Engineer: The target is a bacterial PemK-like protein: MVGEIYLAQIYFTDLSEYKIRPVLIVKELGDDCMCLQLTSQLNYDGILITNNDLFDGYLKKDSMILMPKNFTLHKSILKKYLARIKLDLIERIMNQLCKALGCV

The starting antibody Fv, numbered sequentially along each chain, is: VH: QVQLQESGPGLVKPSETLSLTCTVSGGSIDDYLWSWIRQPPGKGLEWIGYIHIDGLTFYNPSLKSRVTISVDTAKNQFSLNLNSVTAADTAVYYCARDGDLDKDDYYMLESLDVWGQGTPVTVSS VL: DIVMTQSPLSLPVTPGEPASMSCRSSQSLLIGKGKNLLDWYLQKPGQSPQLLIYLASKRFSGVSDRFSGSGSGTNFTLKISRVEAEDVGVYYCMQGLQNPLTFGPGTKVDIK

In silico complex, binder last:
Amino acid sequence: MVGEIYLAQIYFTDLSEYKIRPVLIVKELGDDCMCLQLTSQLNYDGILITNNDLFDGYLKKDSMILMPKNFTLHKSILKKYLARIKLDLIERIMNQLCKALGCV
Amino acid sequence: QVQLQESGPGLVKPSETLSLTCTVSGGSIDDYLWSWIRQPPGKGLEWIGYIHIDGLTFYNPSLKSRVTISVDTAKNQFSLNLNSVTAADTAVYYCARDGDLDKDDYYMLESLDVWGQGTPVTVSS
Amino acid sequence: DIVMTQSPLSLPVTPGEPASMSCRSSQSLLIGKGKNLLDWYLQKPGQSPQLLIYLASKRFSGVSDRFSGSGSGTNFTLKISRVEAEDVGVYYCMQGLQNPLTFGPGTKVDIK
Repeated sequence: MVGEIYLAQIYFTDLSEYKIRPVLIVKELGDDCMCLQLTSQLNYDGILITNNDLFDGYLKKDSMILMPKNFTLHKSILKKYLARIKLDLIERIMNQLCKALGCV
Repeated sequence: QVQLQESGPGLVKPSETLSLTCTVSGGSIDDYLWSWIRQPPGKGLEWIGYIHIDGLTFYNPSLKSRVTISVDTAKNQFSLNLNSVTAADTAVYYCARDGDLDKDDYYMLESLDVWGQGTPVTVSS
Repeated sequence: DIVMTQSPLSLPVTPGEPASMSCRSSQSLLIGKGKNLLDWYLQKPGQSPQLLIYLASKRFSGVSDRFSGSGSGTNFTLKISRVEAEDVGVYYCMQGLQNPLTFGPGTKVDIK
């Protein structure tokens, strides 16, 4: 699961509304996983991802992997597999996430 | 009007490689997913895999070790290679377009909206 | 893999009368906001499959309004309001939620 991108049902703090958004899995936590959101809005801080960064699958649009915002999701809300990123990109993401969280 | 046509040998010997080509006419090969599907005689449909123009693929795990799908943008074609065939690979082979029927920002709806006419392939000595 | 089942496997019909068939998936095909990743295809005798319905209920371009799809989650229905001779063939459902894409075994519609 780590390095895989799924469509997920994401509930924000405004209670009953949810959005269907792509998320990147960065760590498994039993029945849960730690995720980063993707957006097609390329002006946010994060890592740009294109289809050249994928090992398999397909993203319809170039996307930004948003950081440092992350969330823990139950695996059952992961709906459709979209893609898997290349191994070297996983390592770069983990390094940048660690820096953004203050892990030196 | 987009049209797809499969071509390739109708007879392949066991242990050899099955090679098929799908020619796309009346439209460009970009901005879609392009699939191969097969149907053994008197049986149902089995999805083989897809390719995007960027070369990204996804293969049915049941066939993944033996299958390669490729694209030739200059010829507006995509191709199927299936290695080490047996009699179980005897089928009609279809190419199809995965349409973008749900205009979402993130995923392509994998609905097969245009199909080739199919090409029968027999694996026999 | 998501297993698709269909019932009945054989459906004899009388022209001019309605027909109905069902499709069931081993997992929910609902991704949210009423979107179910379920397609219906018709394969007429000697022809390639053709798309009839996508997103469980949306008719593909050029498909007669005699065809309607309904259902959500794991249970789906295709209806033909008035059967015509040209409707003969095998109707397949397909799920688009999970690769590999998987088809049901088909419902063979024949004139009785």

Analyst: Every structure and binding outcome here is a computed prediction, not a measurement.

Engineer: What is heavy L56A/D104S with light G96E/L97I likely to do to binding?

Analyst: It is predicted to enhance it, so these changes carry forward. In CDR-H2, the smaller A56 still touches target N51 but trades target L54 for Y58. Heavy Y50 now also meets Y58, heavy F58 reaches target G57, and heavy K64 forms a salt bridge with target D56. The other changed positions keep their contacts with target K60 and K80. Trimming the leucine may let the loop settle closer, though no change is tested alone.

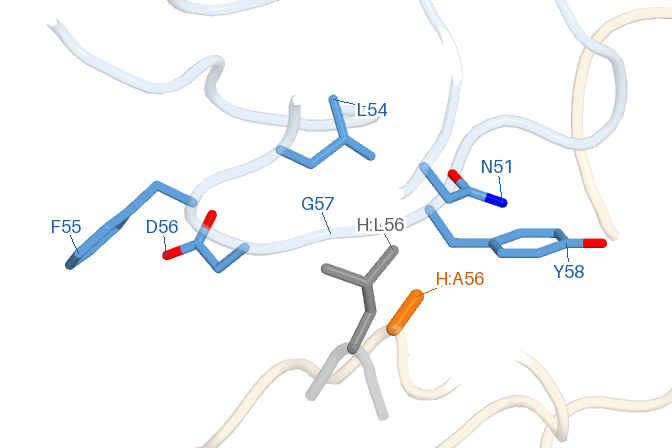
Heavy L56A beside target N51, L54 and Y58, with the old side chain gray, the new one orange and target residues blue. In every panel, a dashed line is a polar contact in that particular model; the text goes by what most predictions agree on, which may be fewer bonds.

Engineer: Would you expect heavy T57H to bind less well than the best design so far?

Analyst: No, better binding is expected, and it stays. Either residue makes a backbone-to-backbone hydrogen bond with target G57, so the local contact doesn't explain the gain. Heavy F58 leaves G57, while light L37 gains target K80 and light I97 and N99 engage target Y81. The benefit may come from a shift in how the whole Fv sits.

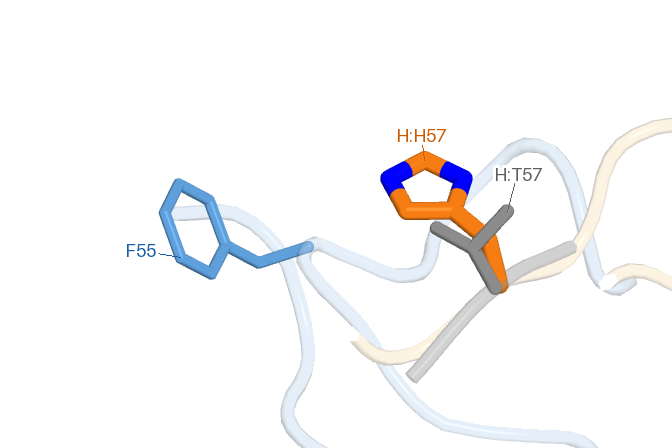
Heavy T57H near target F55.

Engineer: Is heavy Y50R with light I97L expected to keep, gain or lose binding?

Analyst: Likely to lose a great deal, and no reliable complex emerges. Heavy Y50 rests against target Y58, and light I97 against target K79 and K80. Leucine at light 97 is tolerated in the starting design, which casts suspicion on replacing the aromatic ring with a charged arginine.

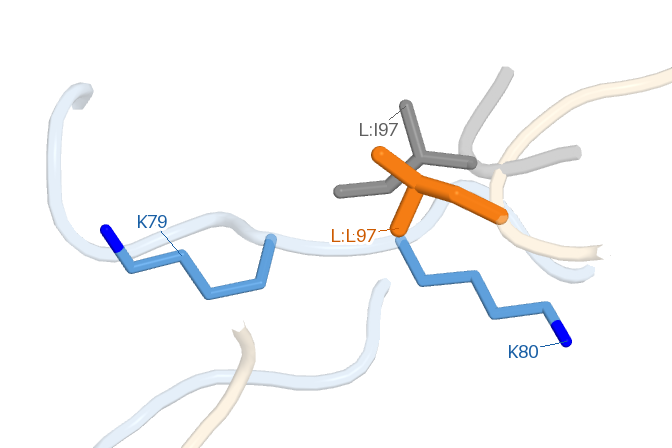
Light I97L beside target K79 and K80.

Engineer: What is heavy D31Y/L33Y/K103L likely to do?

Analyst: It is predicted to diminish binding sharply, leaving the placement uncertain. In CDR-H1, L33 sits against target Y58 and D31 only grazes it, while K103 in CDR-H3 just brushes target K60. The added rings may crowd Y58, but that is an inference.

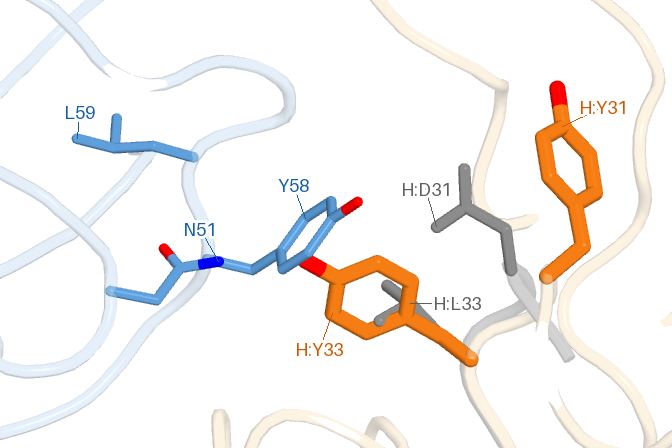
Heavy L33Y and D31Y laid onto the earlier design's pose, near target N51, Y58 and L59.

Engineer: Is heavy M108S predicted to bind less well than the best design so far?

Analyst: No, comparable binding is expected, and the best design so far stands. This CDR-H3 methionine lies against target Y58, whereas serine only skims Y58, K60 and K80. The methionine contact seems dispensable, perhaps because other heavy residues already surround Y58.

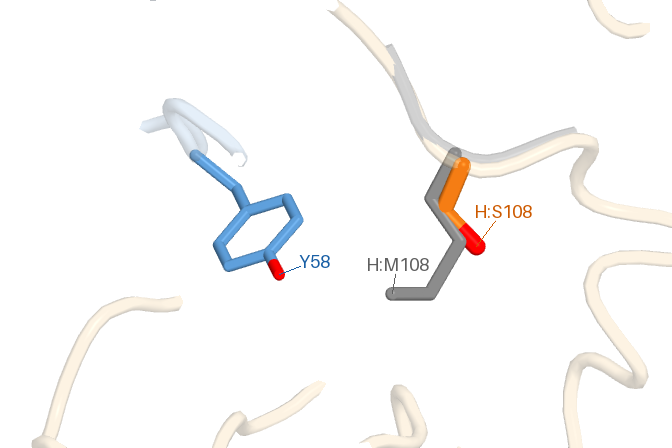
Heavy M108S beside target Y58.

Engineer: Does heavy L33V/F58V/D105E keep, gain or lose binding?

Analyst: It is predicted to lose heavily. Heavy V33 no longer holds target Y58, and heavy V58 touches target G57 in place of D56 and Y81. Light Q98 also loses its hydrogen bond to the backbone of target K79. Heavy E105 keeps the salt bridge to target K61 and adds a hydrogen bond to S40, so the shortened hydrophobic side chains are the likelier cause.

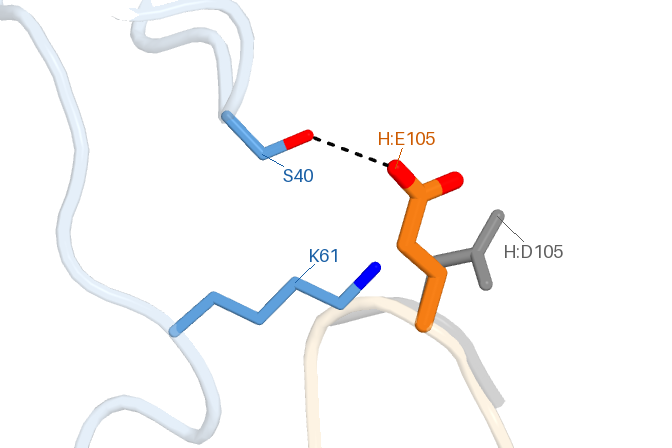
Heavy D105E beside target S40 and K61.

Engineer: What is the likely effect of heavy M108S with light K33E/Q98L?

Analyst: Stronger binding is predicted, and this candidate becomes the best design so far. In CDR-L3, L98 trades a hydrogen bond to the backbone of target K79 for packing against Y81, whose ring suits a nonpolar neighbor. In CDR-L1, position 33 moves from target Y18 to I20, and an acid may suit this lysine-rich surface better. Heavy S108 again makes only glancing contact, and heavy Y50 gains target G57. Since M108S alone is neutral, the light changes probably supply the gain.

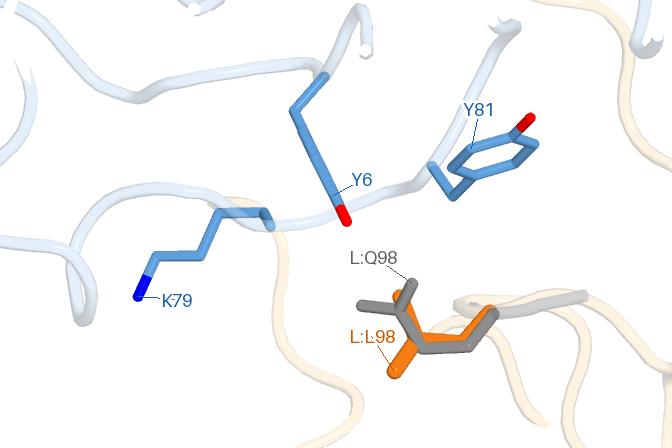
Light Q98L near target Y6, K79 and Y81.

Engineer: Would heavy Y107W with light N99Y be expected to bind less well?

Analyst: Yes, weaker binding is predicted. Heavy W107 keeps target L7 and K80 and adds L82, light Y99 still meets target Y81, and heavy Y106 gains target T39 and K60. However, light I97 loses its backbone hydrogen bond to Y81, light L98 comes off that ring, and heavy Y50 leaves target G57. The larger side chains may win contacts by displacing their neighbors.

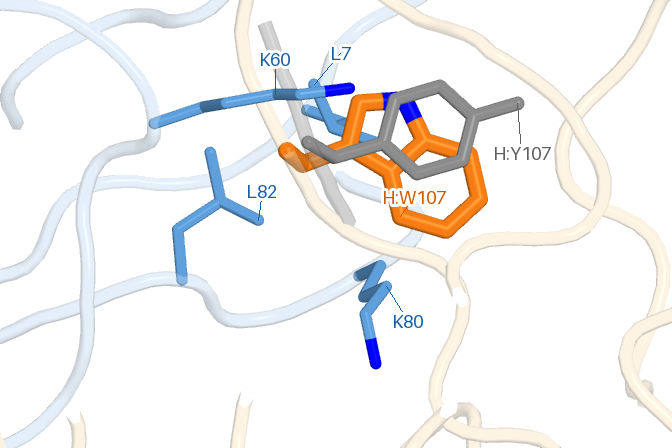
Heavy Y107W among target L7, K60, K80 and L82.

Engineer: Should heavy A56D/S104D with light E33D keep, gain or lose binding?

Analyst: It is expected to lose badly, with no dependable binding arrangement. Beforehand, heavy A56 nestles against target N51 and Y58, heavy S104 makes a backbone hydrogen bond to target K60, and light E33 touches target I20. The starting design tolerates heavy D104, so the other changes are more suspect. A charge at heavy 56 may be costly in a snug site near target D56.

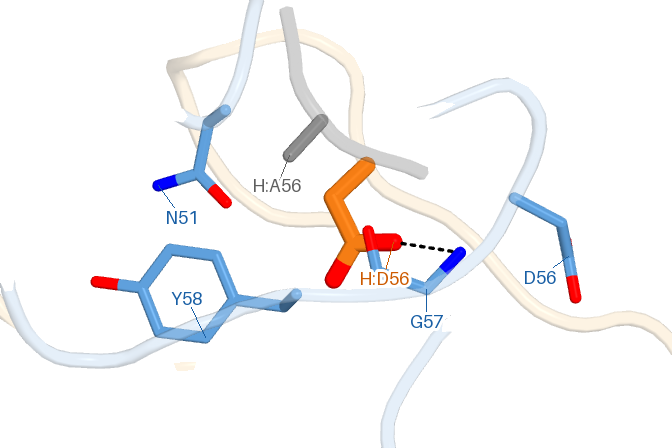
Heavy A56D near target N51, D56, G57 and Y58.

Engineer: What is heavy Y50Q/D100I/D105N likely to do to binding?

Analyst: It is predicted to weaken it greatly, and the modelled pose is unreliable. The candidate removes the ring lying on target G57 and Y58, along with the CDR-H3 acids that pair with target K60 and K61. Neither isoleucine nor asparagine can form those salt bridges, though the blame can't be apportioned.

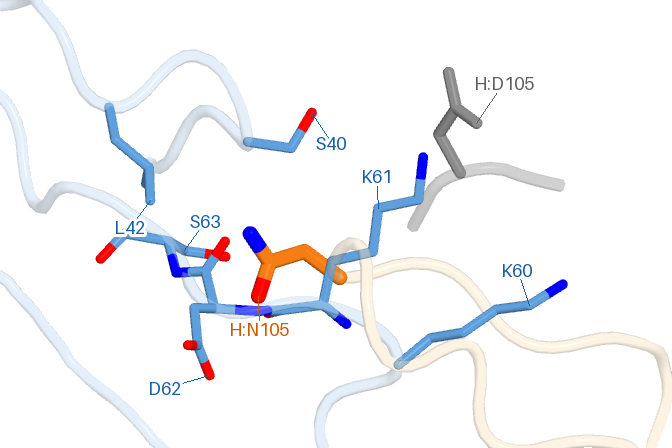
Heavy D105N laid onto the earlier design's pose, near target S40, K60 and K61.

Engineer: Would you expect light I31L/G32E to bind less well than the best design so far?

Analyst: No, better binding is expected, and both changes are kept. Light 31 leaves target K79 to pack against L7 and I20 and make a backbone hydrogen bond to Q9. Where glycine only brushes target Q9 and I20, light E32 lies along Y18 and I20, while light E33 gives up I20. Together they seem to cover this hydrophobic patch more fully, with glutamate perhaps using the nonpolar stem of its side chain.

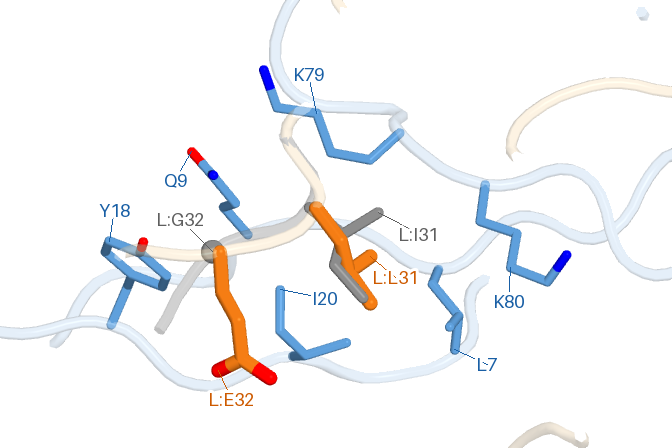
Light I31L/G32E near target L7, Q9, Y18 and I20.

Engineer: Is heavy Y50I with light E32R/E96H/L98D expected to keep, gain or lose binding?

Analyst: Likely to lose much of it. Light R32 and H96 preserve the old contacts, but light D98 lets go of target Y81, and heavy I50 keeps target Y58 without G57. Heavy H52 leaves Y58, heavy F58 leaves G57, and the salt bridge from heavy D105 to target K61 breaks. Heavy E110 gains a hydrogen bond to Y58, which apparently cannot offset such widespread loosening.

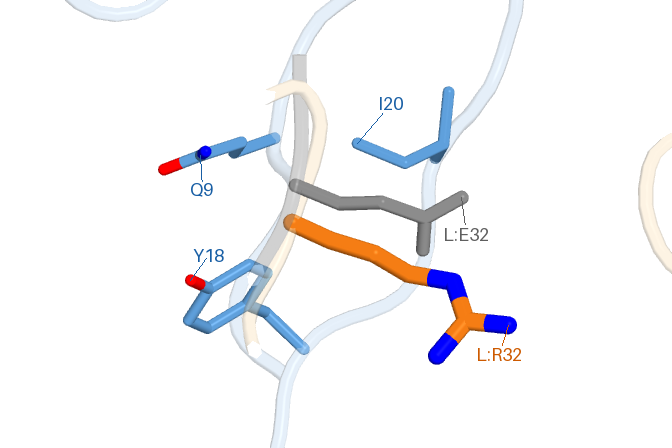
Light E32R near target Q9, Y18 and I20.

Engineer: What is heavy L33I/D54L/F58V likely to do?

Analyst: It is expected to cut binding severely. Heavy I33 still reaches target Y58, but the side chain of heavy L54 cannot replace the aspartate's hydrogen bond to target N51. Heavy V58 retains target G57 and loses D56 and Y81. Heavy Y50 also slips off G57, though heavy K64 gains target F55. Both candidates with F58V fare poorly, which suggests the ring's reach matters without isolating it.

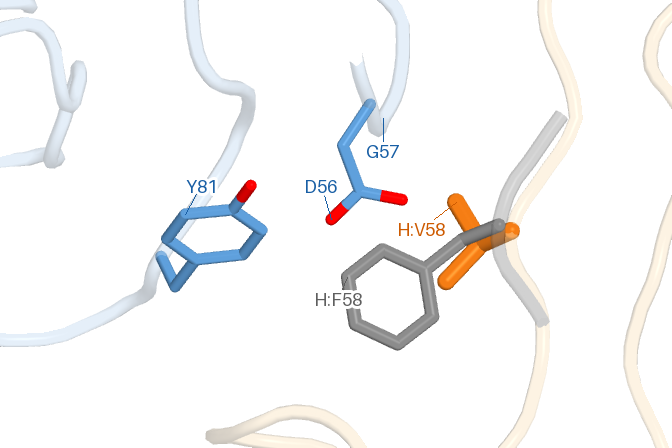
Heavy F58V near target D56, G57 and Y81.

Engineer: Would you expect heavy D100F with light L30R to bind less well?

Analyst: Yes, weaker binding is predicted. Heavy F100 forfeits the salt bridge to target K60 and merely grazes Y58. Light L30 is at the fringe of target K79, and arginine puts a like charge beside that lysine. Light L31 also loses target I20. Both changes plausibly worsen the charge match.

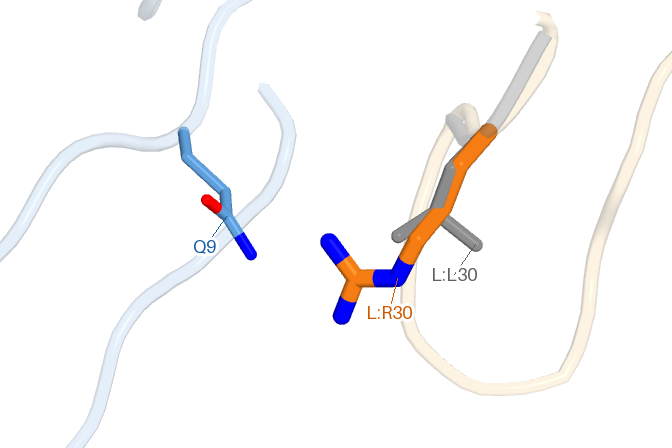
Light L30R near target Q9.

Engineer: Does heavy A56L/H57F/Y106F/Y107Q keep, gain or lose binding?

Analyst: It is predicted to lose substantially, with no credible docked structure. Heavy A56 and H57 normally lie along target N51, G57 and Y58. In CDR-H3, Y106 covers target R21 and P22, and Y107 covers L7 and K80. Losing the Y107 ring could be costly, as could restoring bulk at heavy 56, but the effects can't be separated.

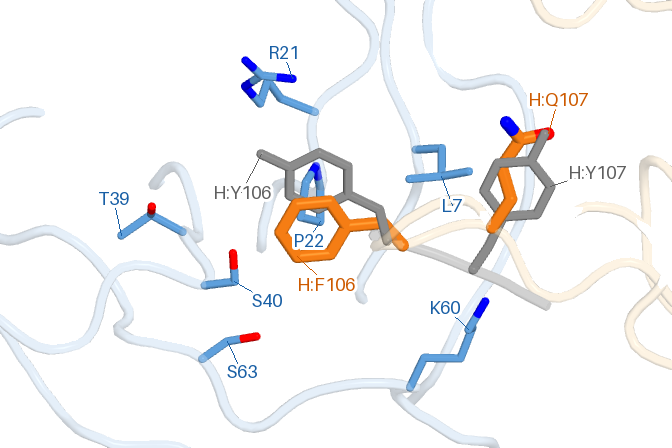
Heavy Y106F/Y107Q near target L7, R21, P22 and K60.

Engineer: Which design comes out best overall?

Analyst: The one carrying heavy L56A/T57H/D104S/M108S and light I31L/G32E/K33E/G96E/L97I/Q98L. It is predicted to bind far better than the start, with a confidently modelled interface.

Its sequence is: VH: QVQLQESGPGLVKPSETLSLTCTVSGGSIDDYLWSWIRQPPGKGLEWIGYIHIDGAHFYNPSLKSRVTISVDTAKNQFSLNLNSVTAADTAVYYCARDGDLDKSDYYSLESLDVWGQGTPVTVSS VL: DIVMTQSPLSLPVTPGEPASMSCRSSQSLLLEEGKNLLDWYLQKPGQSPQLLIYLASKRFSGVSDRFSGSGSGTNFTLKISRVEAEDVGVYYCMQEILNPLTFGPGTKVDIK

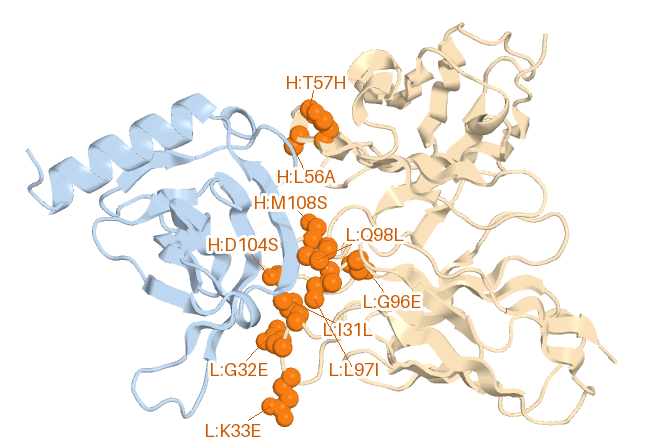
The final complex, with the target pale blue, the binder pale orange and side chains that differ from the start as orange spheres.

Engineer: So what does this target want from a binder?

Analyst: The predictions favor a close fit around target Y58, using leucine at heavy 33, rings at heavy 50 and 52, and a small residue at heavy 56. Nearby, they favor heavy H57, heavy D54 bonding to target N51, and heavy F58 reaching target Y81. Acids at heavy 100, 105 and 110 pair with target K60, K61 and K80, while heavy Y106 and Y107 cover target R21, P22 and L7.

On the light chain, they favor L31 and E32 over the patch of target L7, Y18 and I20, and nonpolar I97 and L98 along target K79 to Y81.

They disfavor removing those acids, placing positive charge near the target's lysines, shrinking heavy 33 or 58, replacing heavy Y50, and enlarging heavy 107 and light 99 together. Most of these lessons come from combined changes, so they are firmer for groups of residues than for any single position.